The target is the small ribosomal subunit protein bS6 from a Chlamydiota bacterium: MSKQQRVRLYEGMYILKSTLGEEAHQKALERIFGIITAQGGEVKKLFDMGRRRLAYEIKENREGHYILIFFEAPSSGLIEINRENGFHEDLLRSMIITAEVVPEEISFKQLVQV

The starting binder is an antibody Fv: VH: EVQLQQSGAELVKPGASVKLSCTASGFTDTRYFLHWVKQRPEQGLEWIGRIFIGLGITKYDPKFQGKATITADTSSNSAYLQLSSLTSEDTAVYYCSRRGAPYFFVYWGQGTLVTVSA VL: DIQMTQSPSSLSASLGGKVTITCKASQDTNMIIAWYQHKPGKGPRLLIHYAKFLAPGIPSRFSGSGSGRDYSFSISNLEPEDIATYYCLQRVGPYTFGGGTKLEIK

The two are predicted to dock like this:
């Protein structure tokens, strides 16, 4: 028996290790996408924000590769998405919030702290 | 090892409905999307829609709203495509497909030919 | 919805040669593009995903490139088994295939 699931739009900031080679980076992205789709989600758009210094060291990294992902998912899947993100060894950090629209371009405020 | 088996060819009359099936084997998890794709003779491929098996959530290309209905039966690990109010434009091979990578179709059924003829 | 304009619709080339097929999207697809090979009687076969990465088991004579709205797919050192129809697929929004390119080898 299934229940009605509310699909919502989310914005996720993902920080990957900046030291990954091209193939490893692509595989890390595939895993991120797979975590989303395993919960019935769908990636809508991805913005590559580039390499940026971290405010503090994470997993012995002082720099990360920032990626902004807009995706839809049933709200019931968010807990598992966050849990699986935590097991992703090449993903330094993720933060997911609700979004209203998928922007055509992004207006990027400075996020870097010394 | 992952296999998608589709039901056999159909010969149907205009105005009728038909229901096609796609049964998966080699899967142990119901958390996946199953897609339907149409291929008309001498024409390209068209995405019809998809269902997330475990939750039954569907999405359709607007061109197929009202024409296609996608359902699933998790106990038999099967998905179905129902086509209504058939016309000659519905004559096509219909494929089911499942992703192997996050968003790209890797596993495909063998296709089911539907022929709509008076 | 995103429209995919694939060209050319057909190609004829010699064994050992090289061909290039293009797809232009109506909107930026951010490299979420795949290339498929389709032969009669079989389901399509994934060749390239994320615009440029070979799928497992696909020979390196297949390649992809591009970004934004403009994507290219090439086959070098053409072999008889490459006779097929080739499709691009975008995944941003509803899935949209290009119109296909039928490849013949002389």
């Amino acid at each position: 028996m299934s229940k009605q699931q509310r699909v919502r739009l989310y914005e996720g900031m993902y920080i990957l290790k900046s030291t990954l080679g091209e193939e490893a980076h692509q595989k890390a992205l595939e895993r991120i996408f797979g975590i989303i789709t395993a919960q019935g989600g769908e990636v809508k758009k991805l913005f590559d924000m580039g390499r940026r210094r971290l405010a503090y060291e994470i997993k012995e990294n002082r720099e990360g590769h920032y990626i902004l992902i807009f995706f839809e998912a049933p709200s019931s899947g968010l807990i598992e998405i966050n849990r699986e993100n935590g097991f992703h060894e090449d993903l330094l950090r993720s933060m997911i919030i609700t979004a209203e629209v998928v922007p055509e371009e992004i207006s990027f405020k400075q996020l870097v702290q010394v | 090892e992952v296999q998608l088996q589709q039901s056999g060819a159909e010969l149907v009359k205009p105005g009728a409905s038909v229901k096609l099936s796609c049964t998966a084997s080699g899967f142990t998890d119901t958390r996946y999307f199953l897609h339907w794709v149409k291929q008309r003779p001498e024409q390209g491929l068209e995405w019809i829609g998809r269902i997330f098996i475990g939750l039954g959530i569907t999405k359709y290309d607007p061109k197929f709203q009202g024409k296609a209905t996608i359902t699933a039966d998790t106990s038999s690990n099967s998905a179905y495509l129902q086509l209504s109010s058939l016309t000659s434009e519905d004559t096509a091979v219909y494929y089911c497909s499942r992703r192997g990578a996050p968003y790209f179709f890797v596993y495909w059924g063998q296709g089911t030919l539907v022929t709509v003829s008076a | 919805d995103i429209q995919m304009t694939q060209s050319p619709s057909s190609l004829s080339a010699s064994l050992g040669g090289k061909v290039t097929i293009t797809c232009k999207a109506s909107q930026d697809t951010n490299m979420i593009i795949a290339w498929y090979q389709h032969k009669p009687g079989k389901g399509p076969r994934l060749l390239i995903h994320y615009a440029k990465f070979l799928a497992p088991g696909i020979p390196s004579r297949f390649s992809g490139s591009g970004s934004g709205r403009d994507y290219s797919f090439s086959i070098s050192n053409l072999e008889p088994e490459d006779i097929a129809t080739y499709y691009c697929l975008q995944r941003v929004g509803p899935y949209t295939f290009g119109g296909g390119t039928k490849l013949e080898i002389k």

The site spans a target helix carrying Gln26, Glu30, Phe33 and Thr37, a strand running through Glu42 to Leu46, and a loop around Gln5. Binder residues are marked HC for heavy chain or LC for light chain, and numbered sequentially along each chain. All structures and binding changes here are computed from modelled interfaces rather than measured.

Step 1 changes LC Asn30 to Gly. The asparagine rests against target Leu46 and hydrogen-bonds to its backbone. Predicted affinity increases, and this variant becomes the working design. The glycine only grazes target Lys45 and Leu46, so the benefit may come from easing the loop's fit beside the strand.

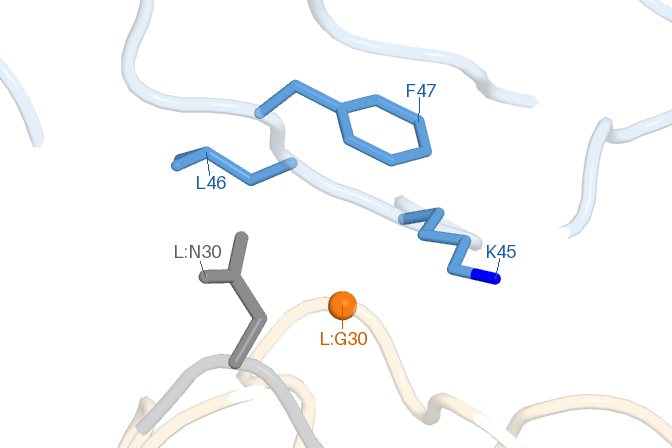
LC Asn30 to Gly near target Lys45 and Leu46, with the old side chain gray, the new residue orange and target residues blue. In every panel, a dashed line is a polar contact in that particular model; the description keeps to bonds found in a majority of the models.

Step 2 takes LC Phe53, which lies against target Gln26, to His. The predicted loss is large, and the phenylalanine stays. The variant cannot be placed reliably on the target; histidine may be too polar for this position.

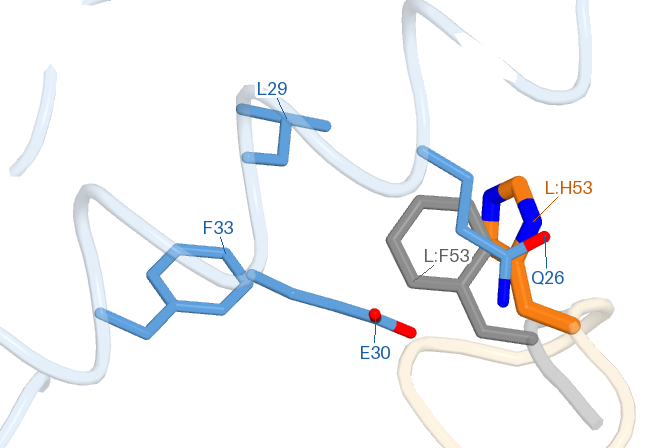
LC Phe53 to His near target Gln26 and Leu29.

In step 3, HC Ala101 to Gly alters a residue with no consistent target contact. The result is a predicted gain, which is carried forward. The glycine backbone hydrogen-bonds to target Thr37, and the binder shifts: HC Arg31 bonds to target Gln39, while HC Phe33 moves from target Gly40 and Gly41 to Val7. Losing the methyl group plausibly lets the loop settle against the helix.

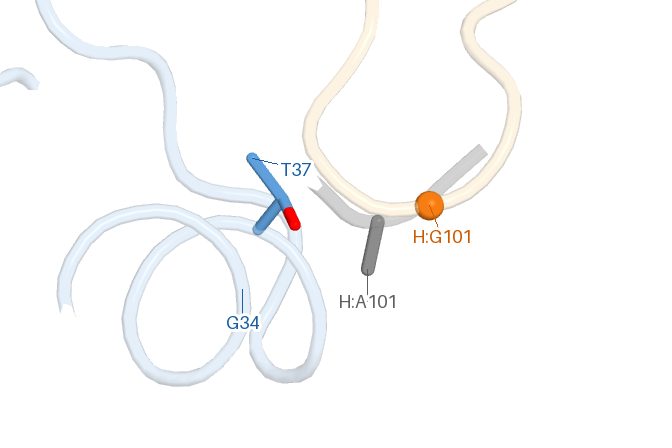
HC Ala101 to Gly beside target Gly34 and Thr37.

Step 4 combines HC Phe33 to Val, LC Gly30 to Asp and LC Val92 to Asn. The phenylalanine touches target Val7, the glycine now shares a backbone hydrogen bond with target Leu46, and the valine contacts target Lys44 and Lys45. Predicted affinity decreases sharply, so all three are dropped. No dependable binding geometry emerges, and no single substitution can be blamed.

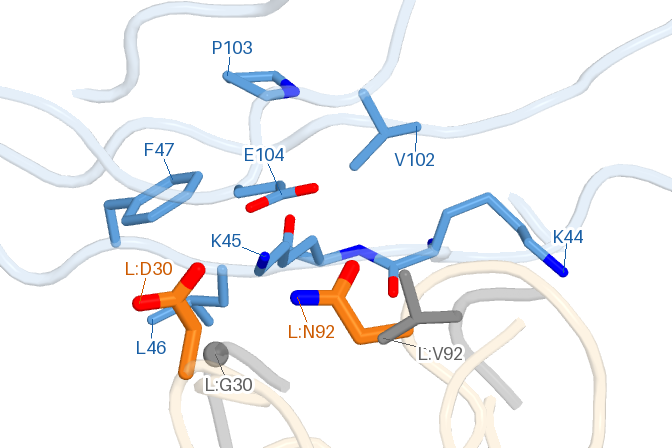
LC Val92 to Asn and LC Gly30 to Asp near target Lys44 through Phe47.

Step 5 changes HC Ile57, which sits against target Arg6 and Val7, to Arg. This is predicted to impair binding greatly and is not kept. The arginine merely brushes target Gln5 and Arg6, and HC Arg31 loses its bond to target Gln39. In this design, those lost contacts seem to go uncompensated.

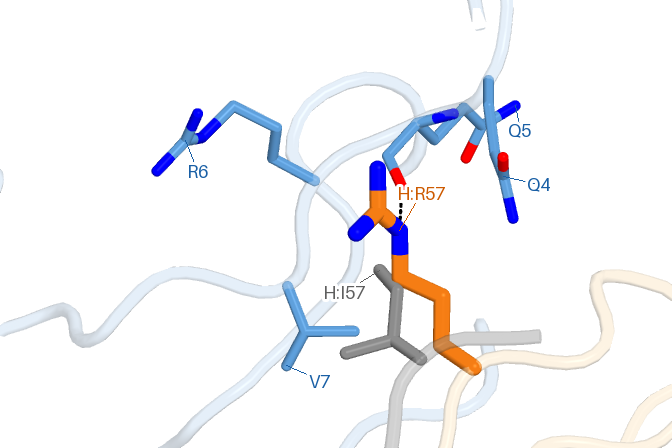
HC Ile57 to Arg near target Gln5, Arg6 and Val7.

Step 6 tries LC Phe53 to Tyr, where the ring now meets target Gln26 and Leu29. Predicted affinity is essentially unchanged, and the phenylalanine remains. Tyrosine retains the Gln26 contact, suggesting that its hydroxyl is tolerated but adds little.

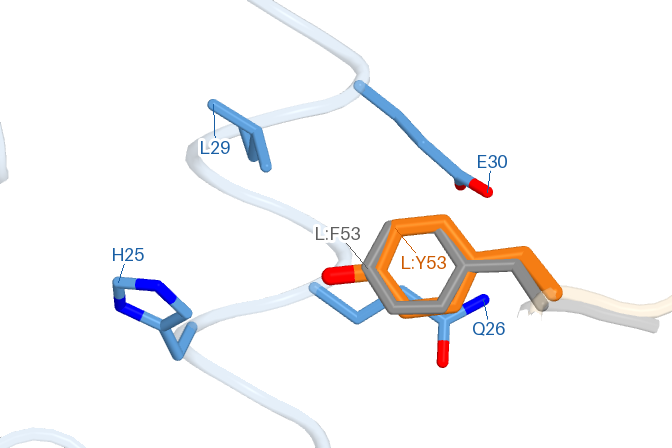
LC Phe53 to Tyr beside target Gln26 and Leu29.

In step 7, HC Arg31 to Lys replaces a hydrogen-bond partner of target Gln39. Predicted binding holds level, so the working design stands. Lysine leans on the glutamine without bonding to it, which suggests that this bond contributes little by itself.

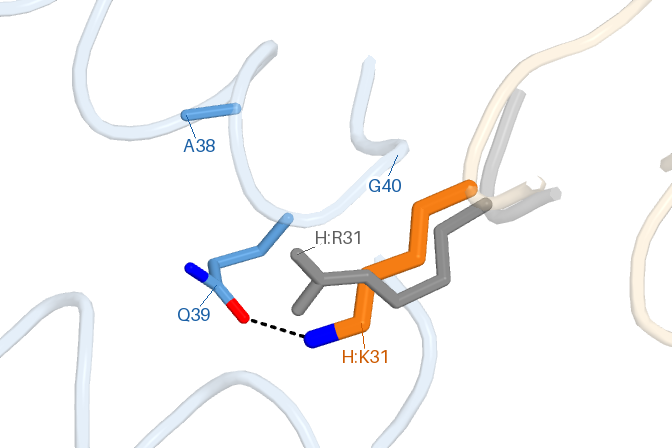
HC Arg31 to Lys near target Gln39.

Step 8 pairs LC Ile32 to Val with LC Val92 to Ser. Both old residues contact target Lys44 and Lys45, the valine bonding to Lys44 through its own backbone. The pair is predicted to improve binding and joins the working design. LC Val32 still touches both lysines, LC Ser92 hydrogen-bonds to the target Lys44 backbone, and LC Tyr50 reaches target Val43. Smaller side chains may fit the strand better, though neither substitution is tested alone.

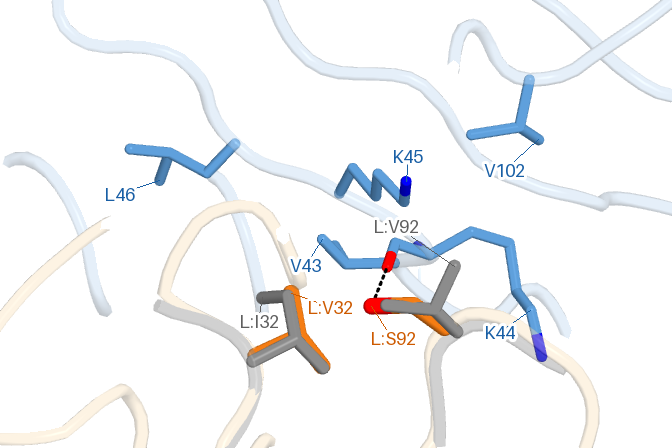
LC Ile32 to Val and LC Val92 to Ser beside target Lys44 and Lys45.

Step 9 changes HC Arg31 to Tyr and HC Pro102 to Ser. The arginine bonds to target Gln39, and the proline rests on target Phe33. A large predicted loss follows, and both are discarded. The bound arrangement is uncertain. Losing proline's rigidity and nonpolar surface could be responsible, but so could adding the tyrosine.

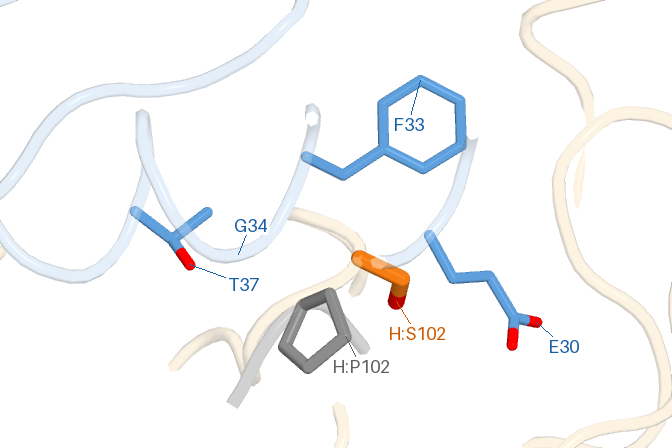
HC Pro102 to Ser near target Glu30, Phe33 and Thr37.

Step 10 takes HC Leu55, in contact with target Gln5, to Asn. There is no appreciable predicted change, and the leucine stays. Asparagine hydrogen-bonds to the Gln5 backbone while HC Ile57 leaves target Val7, perhaps an even trade.

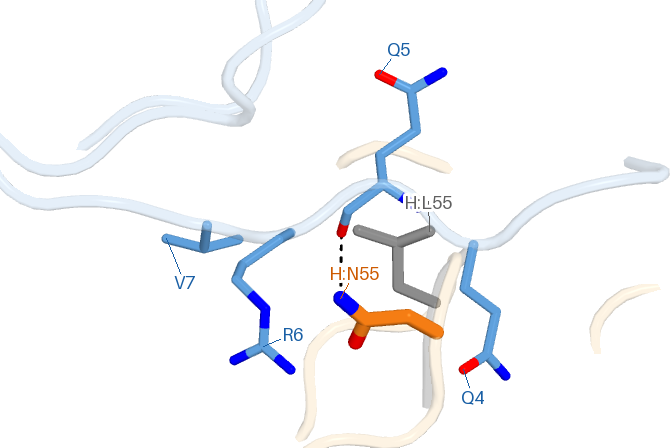
HC Leu55 to Asn near target Gln5 and Val7.

Step 11 combines HC Leu55 to Thr with LC Thr29 to Trp. The leucine lies against target Gln5, while LC Thr29 skims target Lys44 and Lys45. Predicted affinity decreases, and neither is kept. Both new residues make only glancing contact. Elsewhere, HC Arg50 loses a salt bridge to target Glu72 and HC Phe52 leaves target Val7, which may outweigh new contacts with target Glu30.

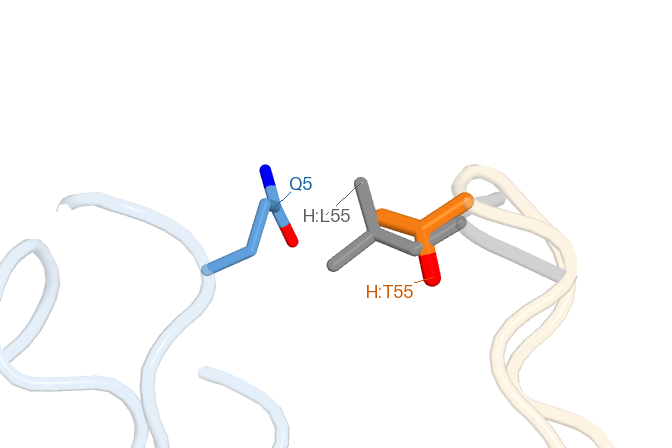
HC Leu55 to Thr beside target Gln5.

Step 12 repeats HC Arg31 to Lys on the current working design, where the arginine still bonds to target Gln39. Predicted affinity stays about the same, and the arginine is retained. This time lysine both touches and hydrogen-bonds to the glutamine, so the two long, basic side chains appear interchangeable.

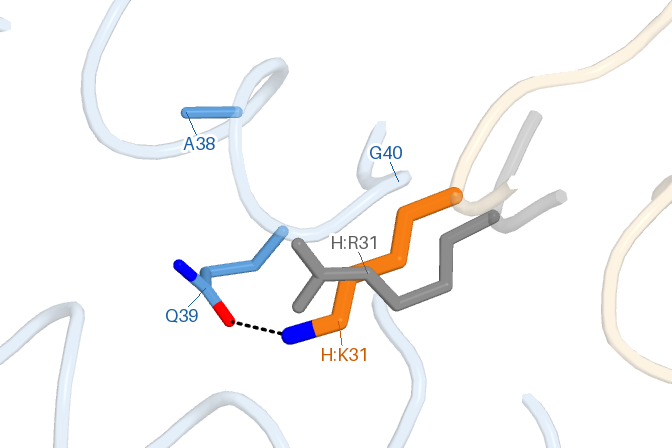
HC Arg31 to Lys beside target Ala38, Gln39 and Gly40.

Step 13 changes LC Tyr50 to Arg and LC Tyr95 to Phe. The first tyrosine lies against target Phe33 and Val43; the second touches and hydrogen-bonds to target Glu42. Together they are predicted to impair binding severely, and both tyrosines remain. No trustworthy complex is obtained. Placing a charge against a hydrophobic patch and removing a hydroxyl from beside a carboxylate are both plausible causes.

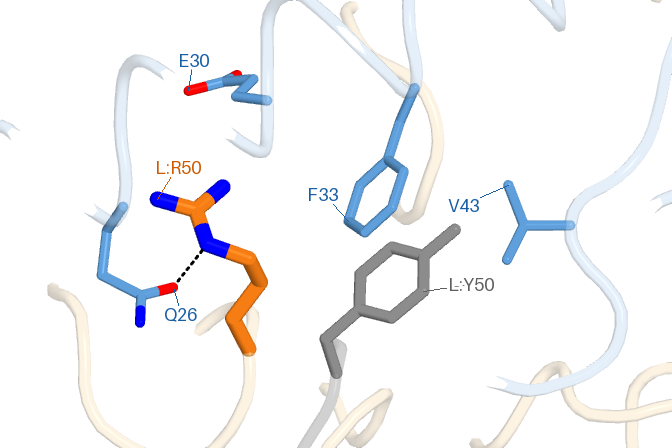
LC Tyr50 to Arg near target Phe33 and Val43.

Step 14 brings together HC Ile57 to Arg, LC Leu54 to Arg and LC Gly93 to Ser. The isoleucine contacts target Val7, the leucine grazes target Gln26 and Glu30, and the glycine has no stable target partner. Predicted affinity increases, and all three enter the working design. The LC Arg54 backbone bonds to target Gln26, while the other two make no lasting target contact. HC Tyr103 gains a hydrogen bond to target Glu30, and HC Phe104 meets target Thr37. Better engagement of the helix may offset lost contacts at target Val7, Gln39 and Glu104. Notice that HC Ile57 to Arg alone gave a large predicted loss in step 5: a substitution's result in one setting need not predict that of a combination in another.

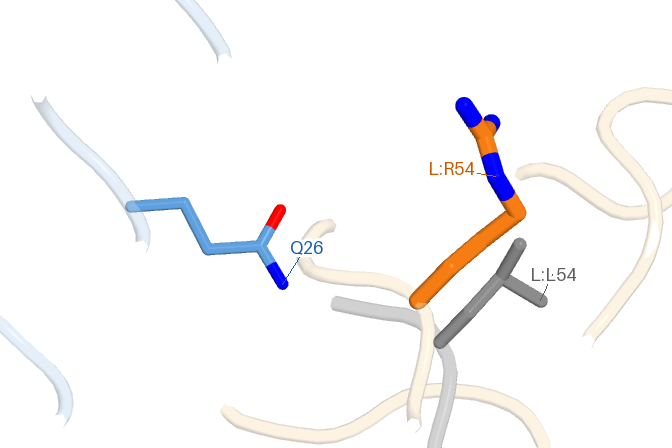
LC Leu54 to Arg beside target Gln26.

Step 15 takes LC Pro94, which scarcely reaches target Lys44, to Lys. The predicted effect is neutral, and the proline stays. The new lysine is equally peripheral. LC Arg91 loses its salt bridge to target Glu42, possibly balanced by a new bond from the LC Ser92 backbone to target Lys44.

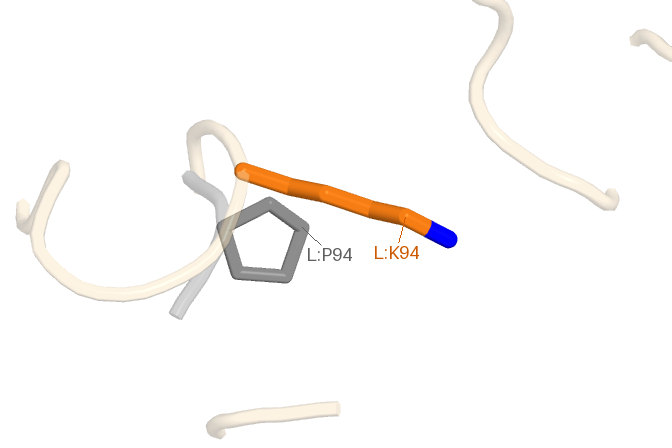
A close-up of LC Pro94 to Lys.

Step 16 combines HC Arg31 to Lys, HC Phe33 to Asn and LC Phe53 to Leu. Both HC residues now only brush the target, including Gly40, while LC Phe53 rests on target Gln26 and Leu29. Predicted affinity hardly moves, and the set is not adopted. The lysine bonds to target Gln39, the asparagine stays marginal, and the leucine keeps the Gln26 contact. This hints that LC position 53 needs nonpolar bulk more than an aromatic ring.

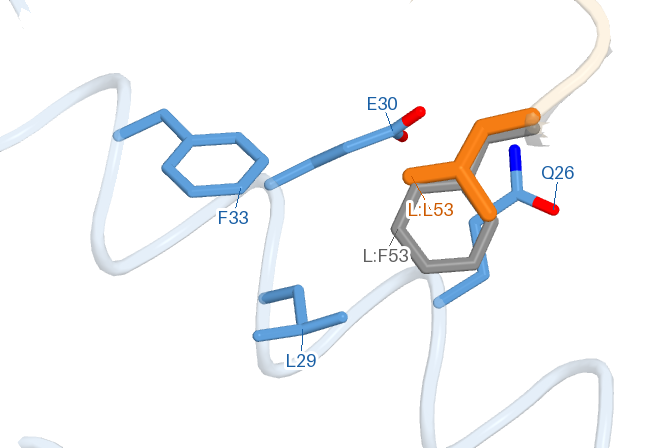
LC Phe53 to Leu near target Gln26 and Leu29.

The best design is the one from step 14, with a large predicted gain over the start. It carries HC Ile57 to Arg, HC Ala101 to Gly, LC Asn30 to Gly, LC Ile32 to Val, LC Leu54 to Arg, LC Val92 to Ser and LC Gly93 to Ser.

Its sequence is: VH: EVQLQQSGAELVKPGASVKLSCTASGFTDTRYFLHWVKQRPEQGLEWIGRIFIGLGRTKYDPKFQGKATITADTSSNSAYLQLSSLTSEDTAVYYCSRRGGPYFFVYWGQGTLVTVSA VL: DIQMTQSPSSLSASLGGKVTITCKASQDTGMVIAWYQHKPGKGPRLLIHYAKFRAPGIPSRFSGSGSGRDYSFSISNLEPEDIATYYCLQRSSPYTFGGGTKLEIK

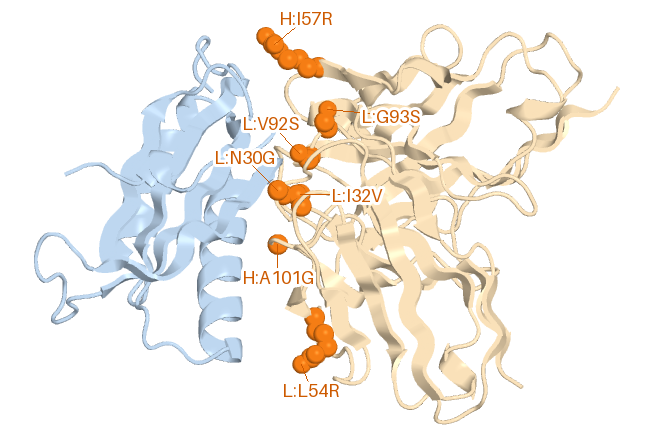
The final complex, with the target pale blue, the binder pale orange and side chains that differ from the start as orange spheres.

The predictions favor a binder that holds both the helix and the strand. At the helix, they favor a flexible HC Gly101 beside target Thr37, nonpolar surface from HC Pro102 and LC Tyr50 against target Phe33, and a sizeable, mostly hydrophobic residue at LC position 53. HC Tyr103 and LC His49 supply hydrogen bonds to target Glu30. Along the strand, they favor small residues, namely LC Gly30, Val32 and Ser92, with hydrogen bonds to the target backbone. Target Glu42 is met by the positive charges of HC Arg50 and LC Arg91 and the hydroxyl of LC Tyr95.

There is some latitude at the edges, where lysine at HC position 31 or LC position 94, or asparagine at HC position 55, leaves predicted binding much the same. The clearest thing to avoid is histidine at LC position 53, and HC Arg57 is supported only in combination. Less certainly, because the evidence comes from grouped substitutions, the predictions argue against aspartate at LC position 30, asparagine at LC position 92, and giving up HC Pro102, LC Tyr50 or LC Tyr95.